# Designing an antibody Fv against a DUF3768 domain-containing protein

Target, a DUF3768 domain-containing protein from Alphaproteobacteria: MNDAAKIAILNDRARQTFMDCRVVITQGIQSLGETATAEILSAVQSFDAFTADNDPYGEHDFGKIIYAGTDVFWKWDYYDLDFTMHSPDPTDTTVTARVLTIMLAEEY

Starting Fv, numbered sequentially along each chain: VH: QVQLVQSGAEVKKPGSSVKVSCKASGGTFSRDEVSWVRQAPGQGLEWMGGIIFFLGAANYAQKFQGRVTITADESTSTAYMELSSLRSEDTAVYYCARARLSATEGDGFDVWGQGTMVTVSS VL: QSVLTQPPSVSGAPGQRVTISCTGGNSYIGLFSIVHWYQQLPGAAPKLLIYGNNQRASGVPDRFSGSQSGTSASLAITGLQADDEADYYCQSYNLVLNADFFGGGTQLTVL

A model of the two together, with the target as the first chain:
Amino acid sequence: MNDAAKIAILNDRARQTFMDCRVVITQGIQSLGETATAEILSAVQSFDAFTADNDPYGEHDFGKIIYAGTDVFWKWDYYDLDFTMHSPDPTDTTVTARVLTIMLAEEY
Amino acid sequence: QVQLVQSGAEVKKPGSSVKVSCKASGGTFSRDEVSWVRQAPGQGLEWMGGIIFFLGAANYAQKFQGRVTITADESTSTAYMELSSLRSEDTAVYYCARARLSATEGDGFDVWGQGTMVTVSS
Amino acid sequence: QSVLTQPPSVSGAPGQRVTISCTGGNSYIGLFSIVHWYQQLPGAAPKLLIYGNNQRASGVPDRFSGSQSGTSASLAITGLQADDEADYYCQSYNLVLNADFFGGGTQLTVL
């Protein structure tokens, strides 16, 4: 299994469960209200619409959803455990802190 | 191993402000969230707000919006909480508490400071 | 008033099992929330017992356990001992609200 496939498995598990990661929602998402925020979080968890165009490296590290006509992006970033730099190995959960950011497309 | 050491007790008049410090001893806050929790005499715990050190981002309980300011100084590993427009109802023990940011959001407040008594009286 | 409801007191005899409930509705305990539990002895700062709904903190014996179902969380203490007599607090973090909440606390008496 190549590194991209390993990363995709880790990203999918973390995104679908919100476990083994840090989830960050932006002020733009929160400003839509509690009901919208909860529905967006659920939609991000259930996202599976990866294509060659939107996921060219097969890492499942970015996606777009549409909520009530509003474009919403979600995105993985990989940090070292001290949150000072990029992870030394995103395939190794013992050295990686995964951060999922959910934002309005205009905040990207 | 990390200990949180808070500044000493304070007696304040209504309408004034108080600023309480919380310093990491035996470690740093670099990957921590530090929150402030108060407890009035004979009452329960009340979350006031917190700050994630490496982001410098503070978040506040709605009840305290506009009266509380939480800041961090990474160079000294110290968090601060300032509460303004004090009233007698603000008499409480003020705790700082930290959660180590692991790869998950599920970590509780595993280290607490000793508490700082703030008394508001005329 | 706390938005997380705990019974004000519970009691049990040594060796028995007690449970302490924490109820907050969908906004405070539910799909995007995580619950923690704390013990507070008289005159002391709170001590973490359970984090992440059901994980024991370091040094906490396995007779303490946490669970969450629907909009309710529960702390169970089995093999009750005299030194379990303390105040117990639930705390939720809810991602939608981006905020923490404490329950009102439960005084446990060992009879």
């Amino acid at each position: 299994m190549n590194d991209a496939a390993k990363i995709a498995i880790l990203n999918d598990r973390a995104r679908q469960t919100f476990m083994d990661c840090r989830v960050v929602i932006t002020q733009g998402i929160q400003s839509l209200g509690e009901t919208a925020t909860a529905e967006i979080l659920s939609a991000v968890q259930s996202f599976d619409a990866f294509t060659a165009d939107n996921d060219p490296y097969g890492e499942h590290d970015f996606g777009k959803i549409i909520y009530a006509g509003t474009d919403v992006f979600w995105k993985w970033d990989y940090y070292d455990l001290d949150f000072t730099m990029h992870s030394p190995d995103p395939t190794d959960t013992t050295v990686t802190a995964r951060v999922l950011t959910i934002m309005l497309a205009e905040e990207y | 191993q990390v200990q949180l050491v808070q500044s000493g007790a304070e007696v304040k008049k209504p309408g004034s402000s108080v600023k309480v410090s919380c310093k990491a001893s035996g470690g740093t806050f670099s990957r921590d969230e530090v929150s402030w929790v108060r407890q009035a005499p004979g009452q329960g715990l009340e979350w006031m707000g917190g700050i994630i050190f490496f982001l410098g981002a503070a978040n506040y309980a709605q009840k305290f919006q506009g009266r509380v300011t939480i800041t961090a100084d990474e160079s000294t590993s110290t968090a601060y909480m300032e509460l303004s427009s004090l009233r007698s109802e603000d008499t409480a023990v003020y705790y700082c508490a930290r959660a180590r940011l692991s790869a998950t959001e599920g970590d509780g407040f595993d280290v607490w400071g000793q508490g700082t008594m703030v008394t508001v009286s005329s | 008033q706390s938005v997380l409801t705990q019974p004000p007191s519970v009691s049990g005899a040594p060796g028995q099992r007690v449970t302490i409930s924490c109820t907050g509705g969908n906004s405070y305990i539910g799909l995007f929330s995580i619950v923690h539990w704390y013990q507070q002895l008289p005159g002391a700062a709170p001590k973490l017992l359970i984090y992440g709904n059901n994980q024991r903190a370091s040094g906490v014996p396995d007779r303490f356990s946490g669970s969450q179902s629907g909009t309710s969380a529960s702390l169970a203490i089995t093999g009750l001992q005299a030194d379990d007599e303390a105040d117990y607090y639930c705390q939720s973090y809810n991602l939608v609200l981006n905020a923490d909440f404490f329950g009102g606390g439960t005084q446990l008496t060992v009879l």

Every structure and binding outcome here comes from prediction rather than experiment.

## CDR-H3 and the light-chain loops

Heavy-chain T104F with light-chain L95I: a worse binder, by prediction. In the starting design, T104 in CDR-H3 rests against target D20, and L95 in CDR-L3 sits on target F18, V23 and L41. The mutant cannot be placed reliably, so its contacts are unknown. A large ring may suit the acidic D20 poorly, or isoleucine's branch near the backbone may alter the fit.

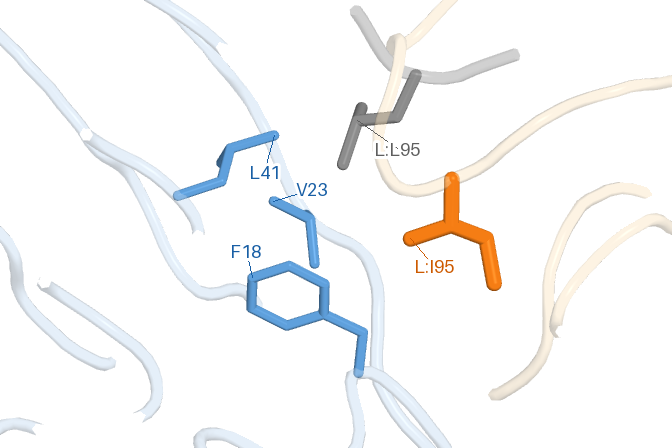
Light-chain L95I beside target F18, V23 and L41, with the old side chain gray, the new one orange and target residues blue. Throughout, dashed lines are the polar contacts of just the one model drawn; the discussion ignores those that don't recur across predictions.

For binding to the target, heavy-chain T104S with light-chain S27R is predicted to be beneficial. Serine lacks threonine's methyl group and only brushes target D20. In CDR-L1, S27 hardly reaches target E34, whereas the long, positive R27 forms a salt bridge with it. That charge pair is a plausible source of the gain, though the serine may contribute. Both changes enter the parent sequence, the best design so far.

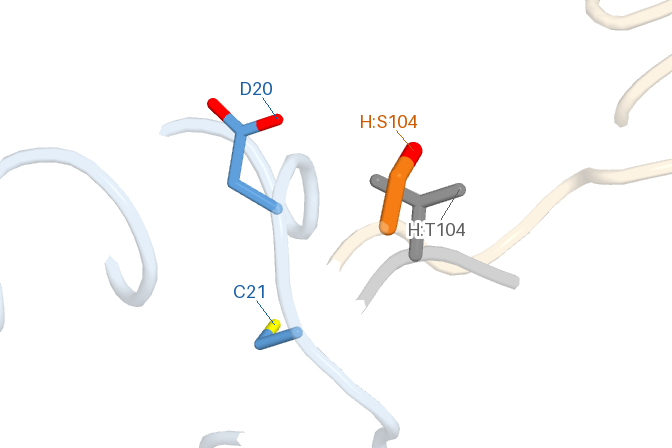
Heavy-chain T104S beside target D20 and C21.

With light-chain R27Q/L31A in place, predicted binding falls. Glutamine is neutral, and the salt bridge to target E34 disappears. Alanine gives up the light touch of L31 on target S42. Neither new residue keeps a lasting contact, and the missing charge is probably the greater loss.

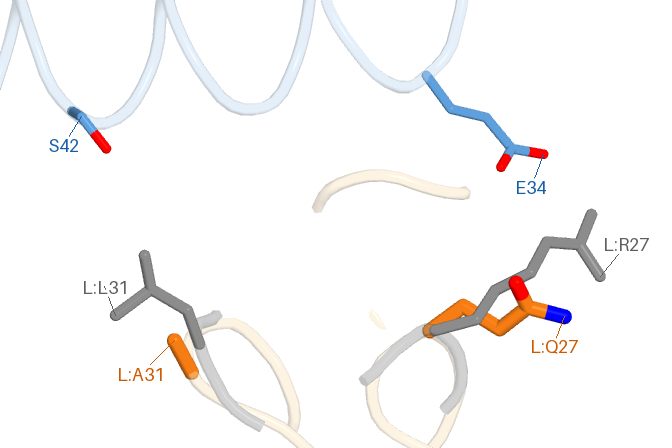
Light-chain R27Q/L31A with target E34 and S42.

## The nonpolar patches around target F83 and F18

Heavy-chain F54Y with light-chain L95G: a much worse predicted binder. In the parent sequence, F54 in CDR-H2 lies against target Y79 and F83, while L95 covers target F18, V23, I25 and L41. No dependable binding mode emerges for the mutant. Tyrosine adds a hydroxyl to an aromatic contact, and glycine removes a nonpolar side chain altogether, so both patches may suffer.

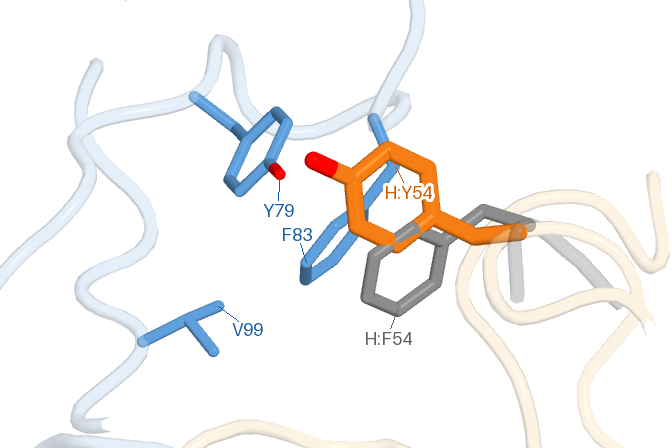
Heavy-chain F54Y, overlaid on the parent's pose, with target Y79, F83 and V99.

For binding to the target, light-chain L95Y/V96A is predicted to be very harmful. Next to L95, V96 normally leans on the helical target residues E34, T37 and A38. Again the mutant's position is uncertain. Tyrosine may be too bulky for the leucine's site, and alanine too short to reach the helix.

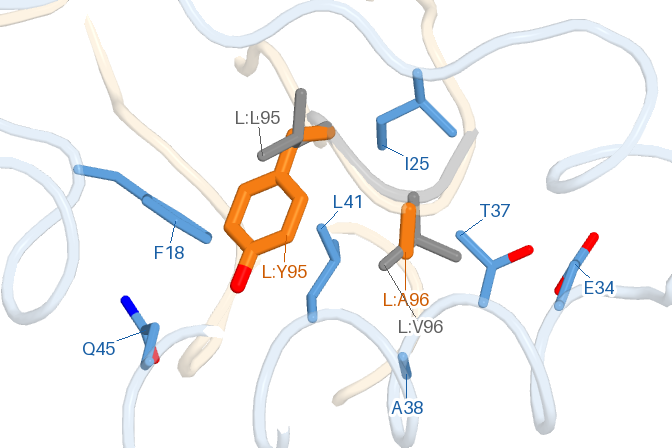
Light-chain L95Y/V96A, overlaid on the parent's pose, with target F18, I25, E34, T37, A38, L41 and Q45.

With heavy-chain R31K and light-chain R27F in place, predicted binding falls sharply. The parent's R31, in CDR-H1, lies along target L81, D82 and F83 and hydrogen-bonds to the L81 backbone. Lysine keeps the charge but lacks arginine's broad, flat hydrogen-bonding group, and phenylalanine cannot replace the R27 salt bridge to target E34. With no trustworthy model of the complex, either explanation remains possible.

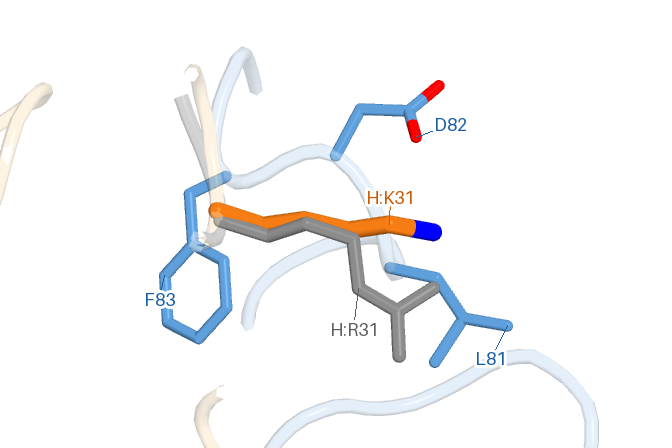
Heavy-chain R31K, overlaid on the parent's pose, with target L81, D82 and F83.

Light-chain R27S/L95I: a much worse binder in the prediction. The mutant returns position 27 to serine, removing the charge opposite target E34, and reshapes the side chain facing the target F18 patch. It too has no reliable placement, so the cost cannot be divided between the changes.

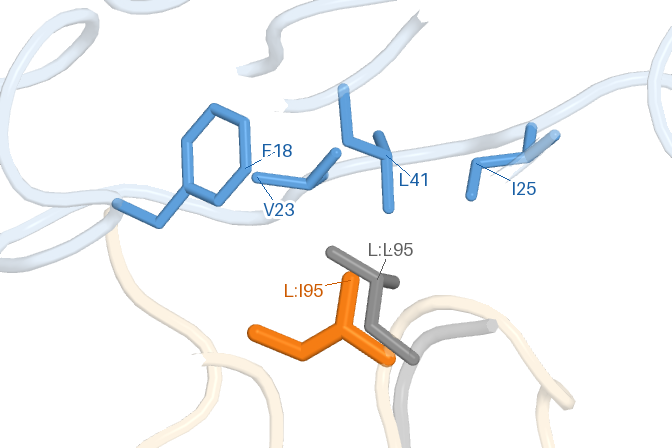
Light-chain L95I, overlaid on the parent's pose, with target F18, V23, I25 and L41.

## The heavy chain along the target's L81 to T84 loop

For binding to the target, heavy-chain S30R/A103S is predicted to be beneficial. S30 hydrogen-bonds to the backbone of target D82, whereas R30 lies against target T84. A103 makes a backbone-to-backbone hydrogen bond with target C21, but S103 has no persistent contact. These contacts do not readily explain the gain, although extra positive charge may suit this acidic target. Both changes join the parent sequence.

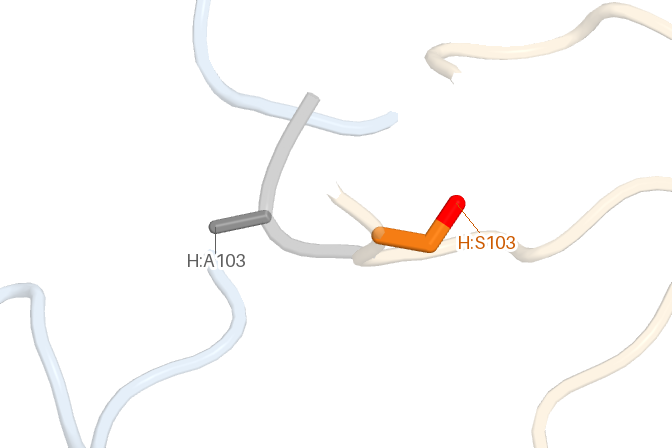
Heavy-chain A103S, with the old binder overlaid on the new pose and no target residue near enough to draw.

With heavy-chain F54V and light-chain R27S in place, predicted binding falls steeply. Valine loses the ring's contacts with target Y79 and F83, and serine loses the salt bridge to target E34. Light-chain N98 also leaves target Q30. The shorter side chains apparently loosen the grip of both chains at once.

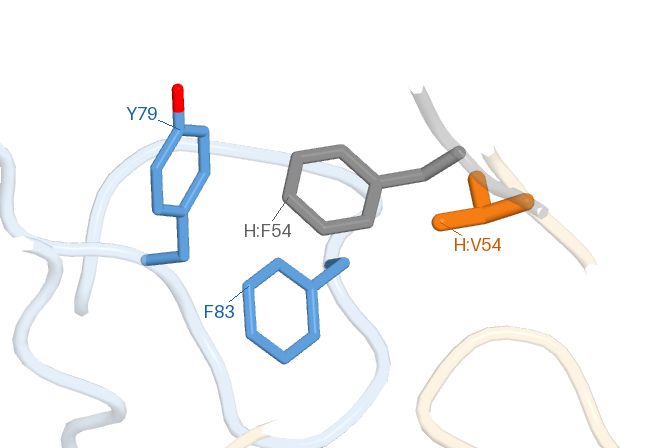
Heavy-chain F54V with target Y79 and F83.

Heavy-chain L101M with light-chain L95R: a far worse predicted binder. In the parent sequence, L101 in CDR-H3 touches target R22 and F83, and methionine is a fairly conservative replacement. Arginine at 95, however, brings a charge to the nonpolar target F18, V23 and L41. That makes it the likelier cause, though the mutant's binding mode is too uncertain to inspect.

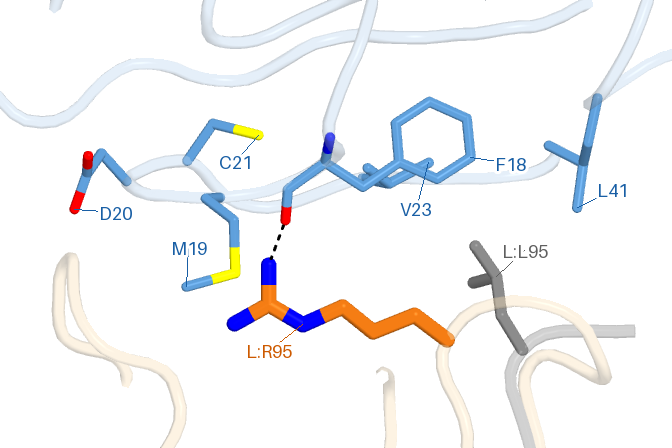
Light-chain L95R with target F18, M19, D20, C21, V23 and L41.

For binding to the target, heavy-chain R30T/F54W is predicted to be harmful. Threonine gives up the arginine's contact with target T84 and only grazes target D82 and F83. Tryptophan keeps target F83 but trades Y79 for V99. Heavy-chain R31 also loses the salt bridge it makes to target D82 in the parent sequence. The larger ring evidently finds room, but the loop may be held less well overall.

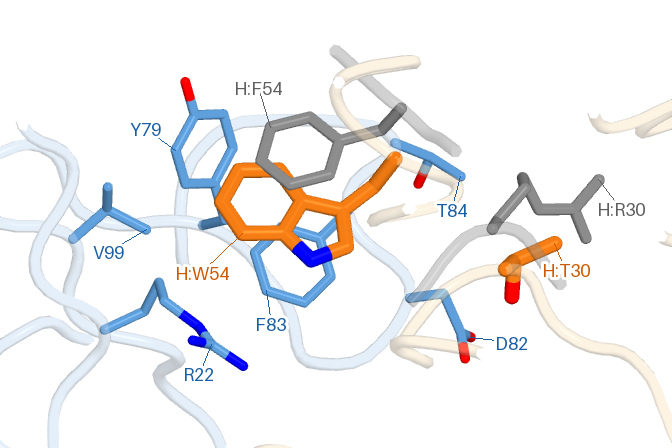
Heavy-chain R30T/F54W with target R22, Y79, D82, F83, T84 and V99.

With heavy-chain R31L and light-chain L97H in place, predicted binding falls a long way. Leucine at 31 still touches target F83 but loses the contact and salt bridge with D82. In CDR-L3, H97 keeps the leucine's contact with target E34 and adds a hydrogen bond, while light-chain V96 slips off target T37. The new bond apparently cannot offset these losses.

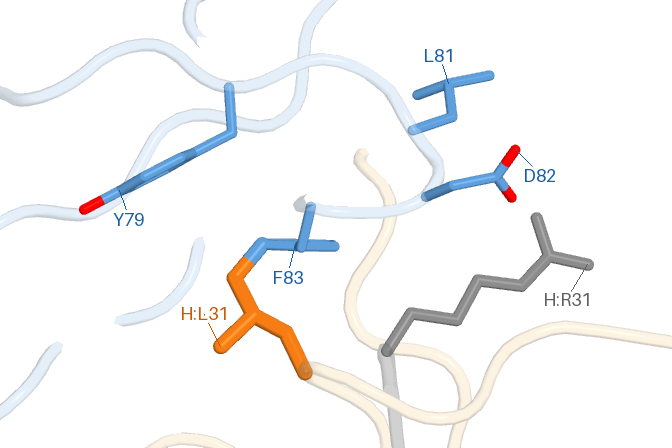
Heavy-chain R31L with target Y79, L81, D82 and F83.

## Around target R22

Heavy-chain E33V with light-chain L95I: a much worse binder, as modelled. E33 in CDR-H1 forms a salt bridge with target R22, which valine only skims. I95 keeps the leucine's contacts with target F18, V23 and L41, and heavy-chain R31 gains contact with target L81, including a backbone hydrogen bond. The lost charge pair therefore looks most responsible, although isoleucine may carry a cost that the contacts do not reveal.

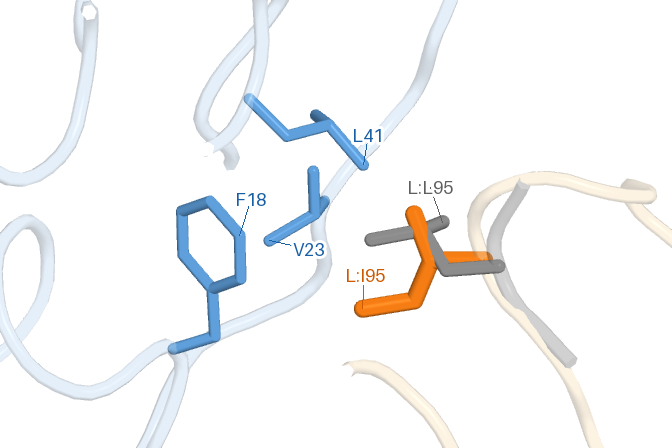
Light-chain L95I with target F18, V23 and L41.

For binding to the target, heavy-chain L101S with light-chain N94S is predicted to be beneficial. L101 lies against target R22 and F83, whereas the small, polar S101 hydrogen-bonds to R22. Light-chain position 94 has no stable contact before or after. Elsewhere, heavy-chain I52 meets target R22, heavy-chain F54 reaches target V99, and light-chain F32 reaches target Q45, while heavy-chain R31 loses its contact and salt bridge with target D82. Serine may give R22 a better partner and let the neighbouring loops settle closer, but its effect is not isolated. The parent sequence takes both changes.

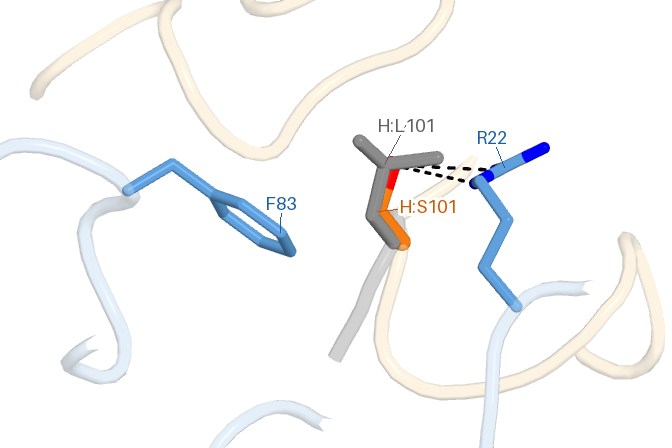
Heavy-chain L101S with target R22 and F83.

## The target's strands and helix face

With heavy-chain L55G and light-chain L95S in place, predicted binding falls sharply. L55 in CDR-H2 normally covers V24 on a target strand, and L95 covers the target F18 patch. The mutant yields no credible placement. Glycine and serine both offer much less nonpolar surface than leucine, which probably leaves these sites poorly filled.

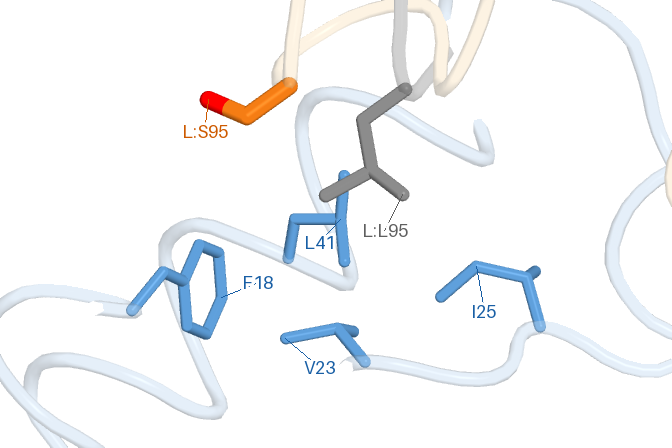
Light-chain L95S with target F18, V23, I25 and L41.

Heavy-chain R31Y/S102Y: a far worse predicted binder. Y31 keeps the arginine's contact with target F83 and adds L81, while Y102, like the serine, only brushes target D20 and C21. The contacts do not explain so large a drop. Losing a positive charge near the acidic loop, or crowding CDR-H3, might contribute.

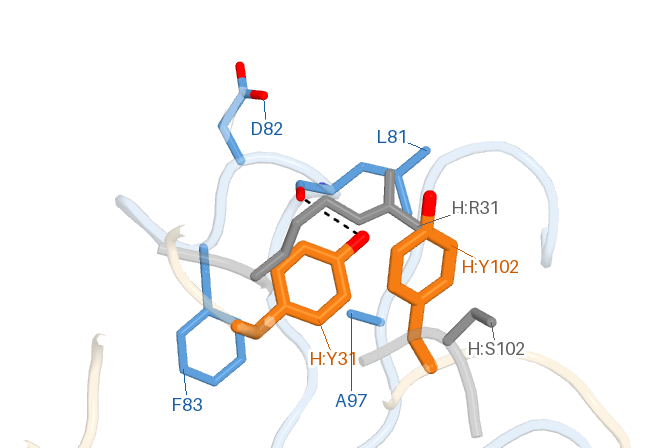
Heavy-chain R31Y/S102Y with target L81, D82, F83 and A97.

For binding to the target, light-chain F32D/N98H is predicted to be very harmful. F32 in CDR-L1 spreads across target F18, A38, L41, S42 and Q45, and aspartate holds none of them. H98 contacts target V23 and I25, where N98 only grazed Q30, but the whole Fv has shifted. Heavy-chain R31, L55 and A58 find new contacts with target R22, V99 and Q30, respectively. Meanwhile the heavy-chain E33 salt bridge to target R22 breaks, heavy-chain F54 leaves target V99, and light-chain L95 leaves target V23. Replacing a broad aromatic anchor with a small charged group plausibly drives the rearrangement.

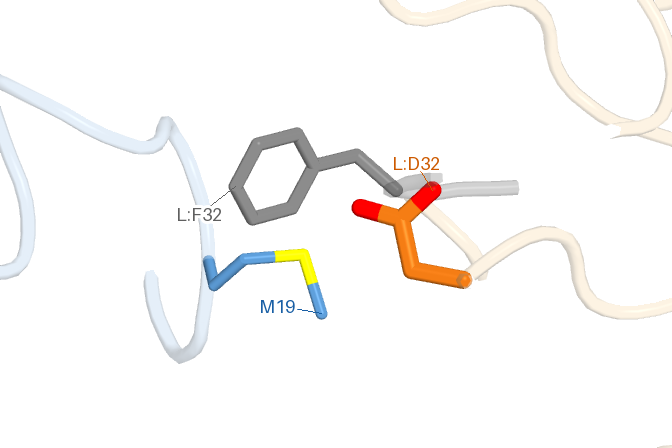
Light-chain F32D, with the old binder overlaid on the new pose, and target M19.

## What this target wants from a binder

The best design carries heavy-chain S30R/L101S/A103S/T104S and light-chain S27R/N94S. It is predicted to bind far better than the starting Fv, with a confidently modelled interface.

Final sequence: VH: QVQLVQSGAEVKKPGSSVKVSCKASGGTFRRDEVSWVRQAPGQGLEWMGGIIFFLGAANYAQKFQGRVTITADESTSTAYMELSSLRSEDTAVYYCARARSSSSEGDGFDVWGQGTMVTVSS VL: QSVLTQPPSVSGAPGQRVTISCTGGNRYIGLFSIVHWYQQLPGAAPKLLIYGNNQRASGVPDRFSGSQSGTSASLAITGLQADDEADYYCQSYSLVLNADFFGGGTQLTVL

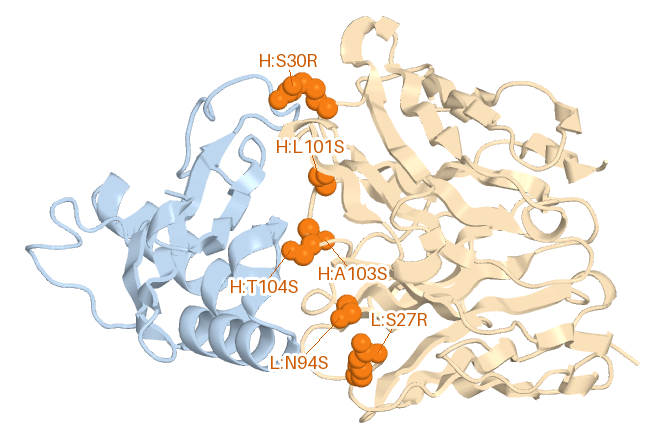
The final complex, with the target pale blue, the binder pale orange and side chains that differ from the start as orange spheres.

The predictions favor nonpolar cover on two patches. Around target F18 and L41, they favor an aromatic ring at light-chain 32 and leucine at light-chain 95, with light-chain V96 and L97 along the helix. Around target F83, V99 and V24, they favor heavy-chain F54 and L55.

They also favor complementary charge. Target E34 pairs with light-chain R27. Target R22 takes salt bridges from heavy-chain E33 and E105, a hydrogen bond from heavy-chain S101 and contact from heavy-chain I52. Arginines are favored at heavy-chain 30 and 31, both against target F83 in the final model, where R30 also hydrogen-bonds to its backbone. A small serine at heavy-chain 104 hydrogen-bonds to the backbone of target C21.

The predictions argue against shrinking or charging the nonpolar anchors, neutralizing light-chain R27 or heavy-chain E33, and adding bulky rings at heavy-chain 102 or 104. Even mutants carrying similar side chains at heavy-chain 31 or 54, or light-chain 95, fare worse. Because every mutant combines two changes, each preference at a single position remains an inference.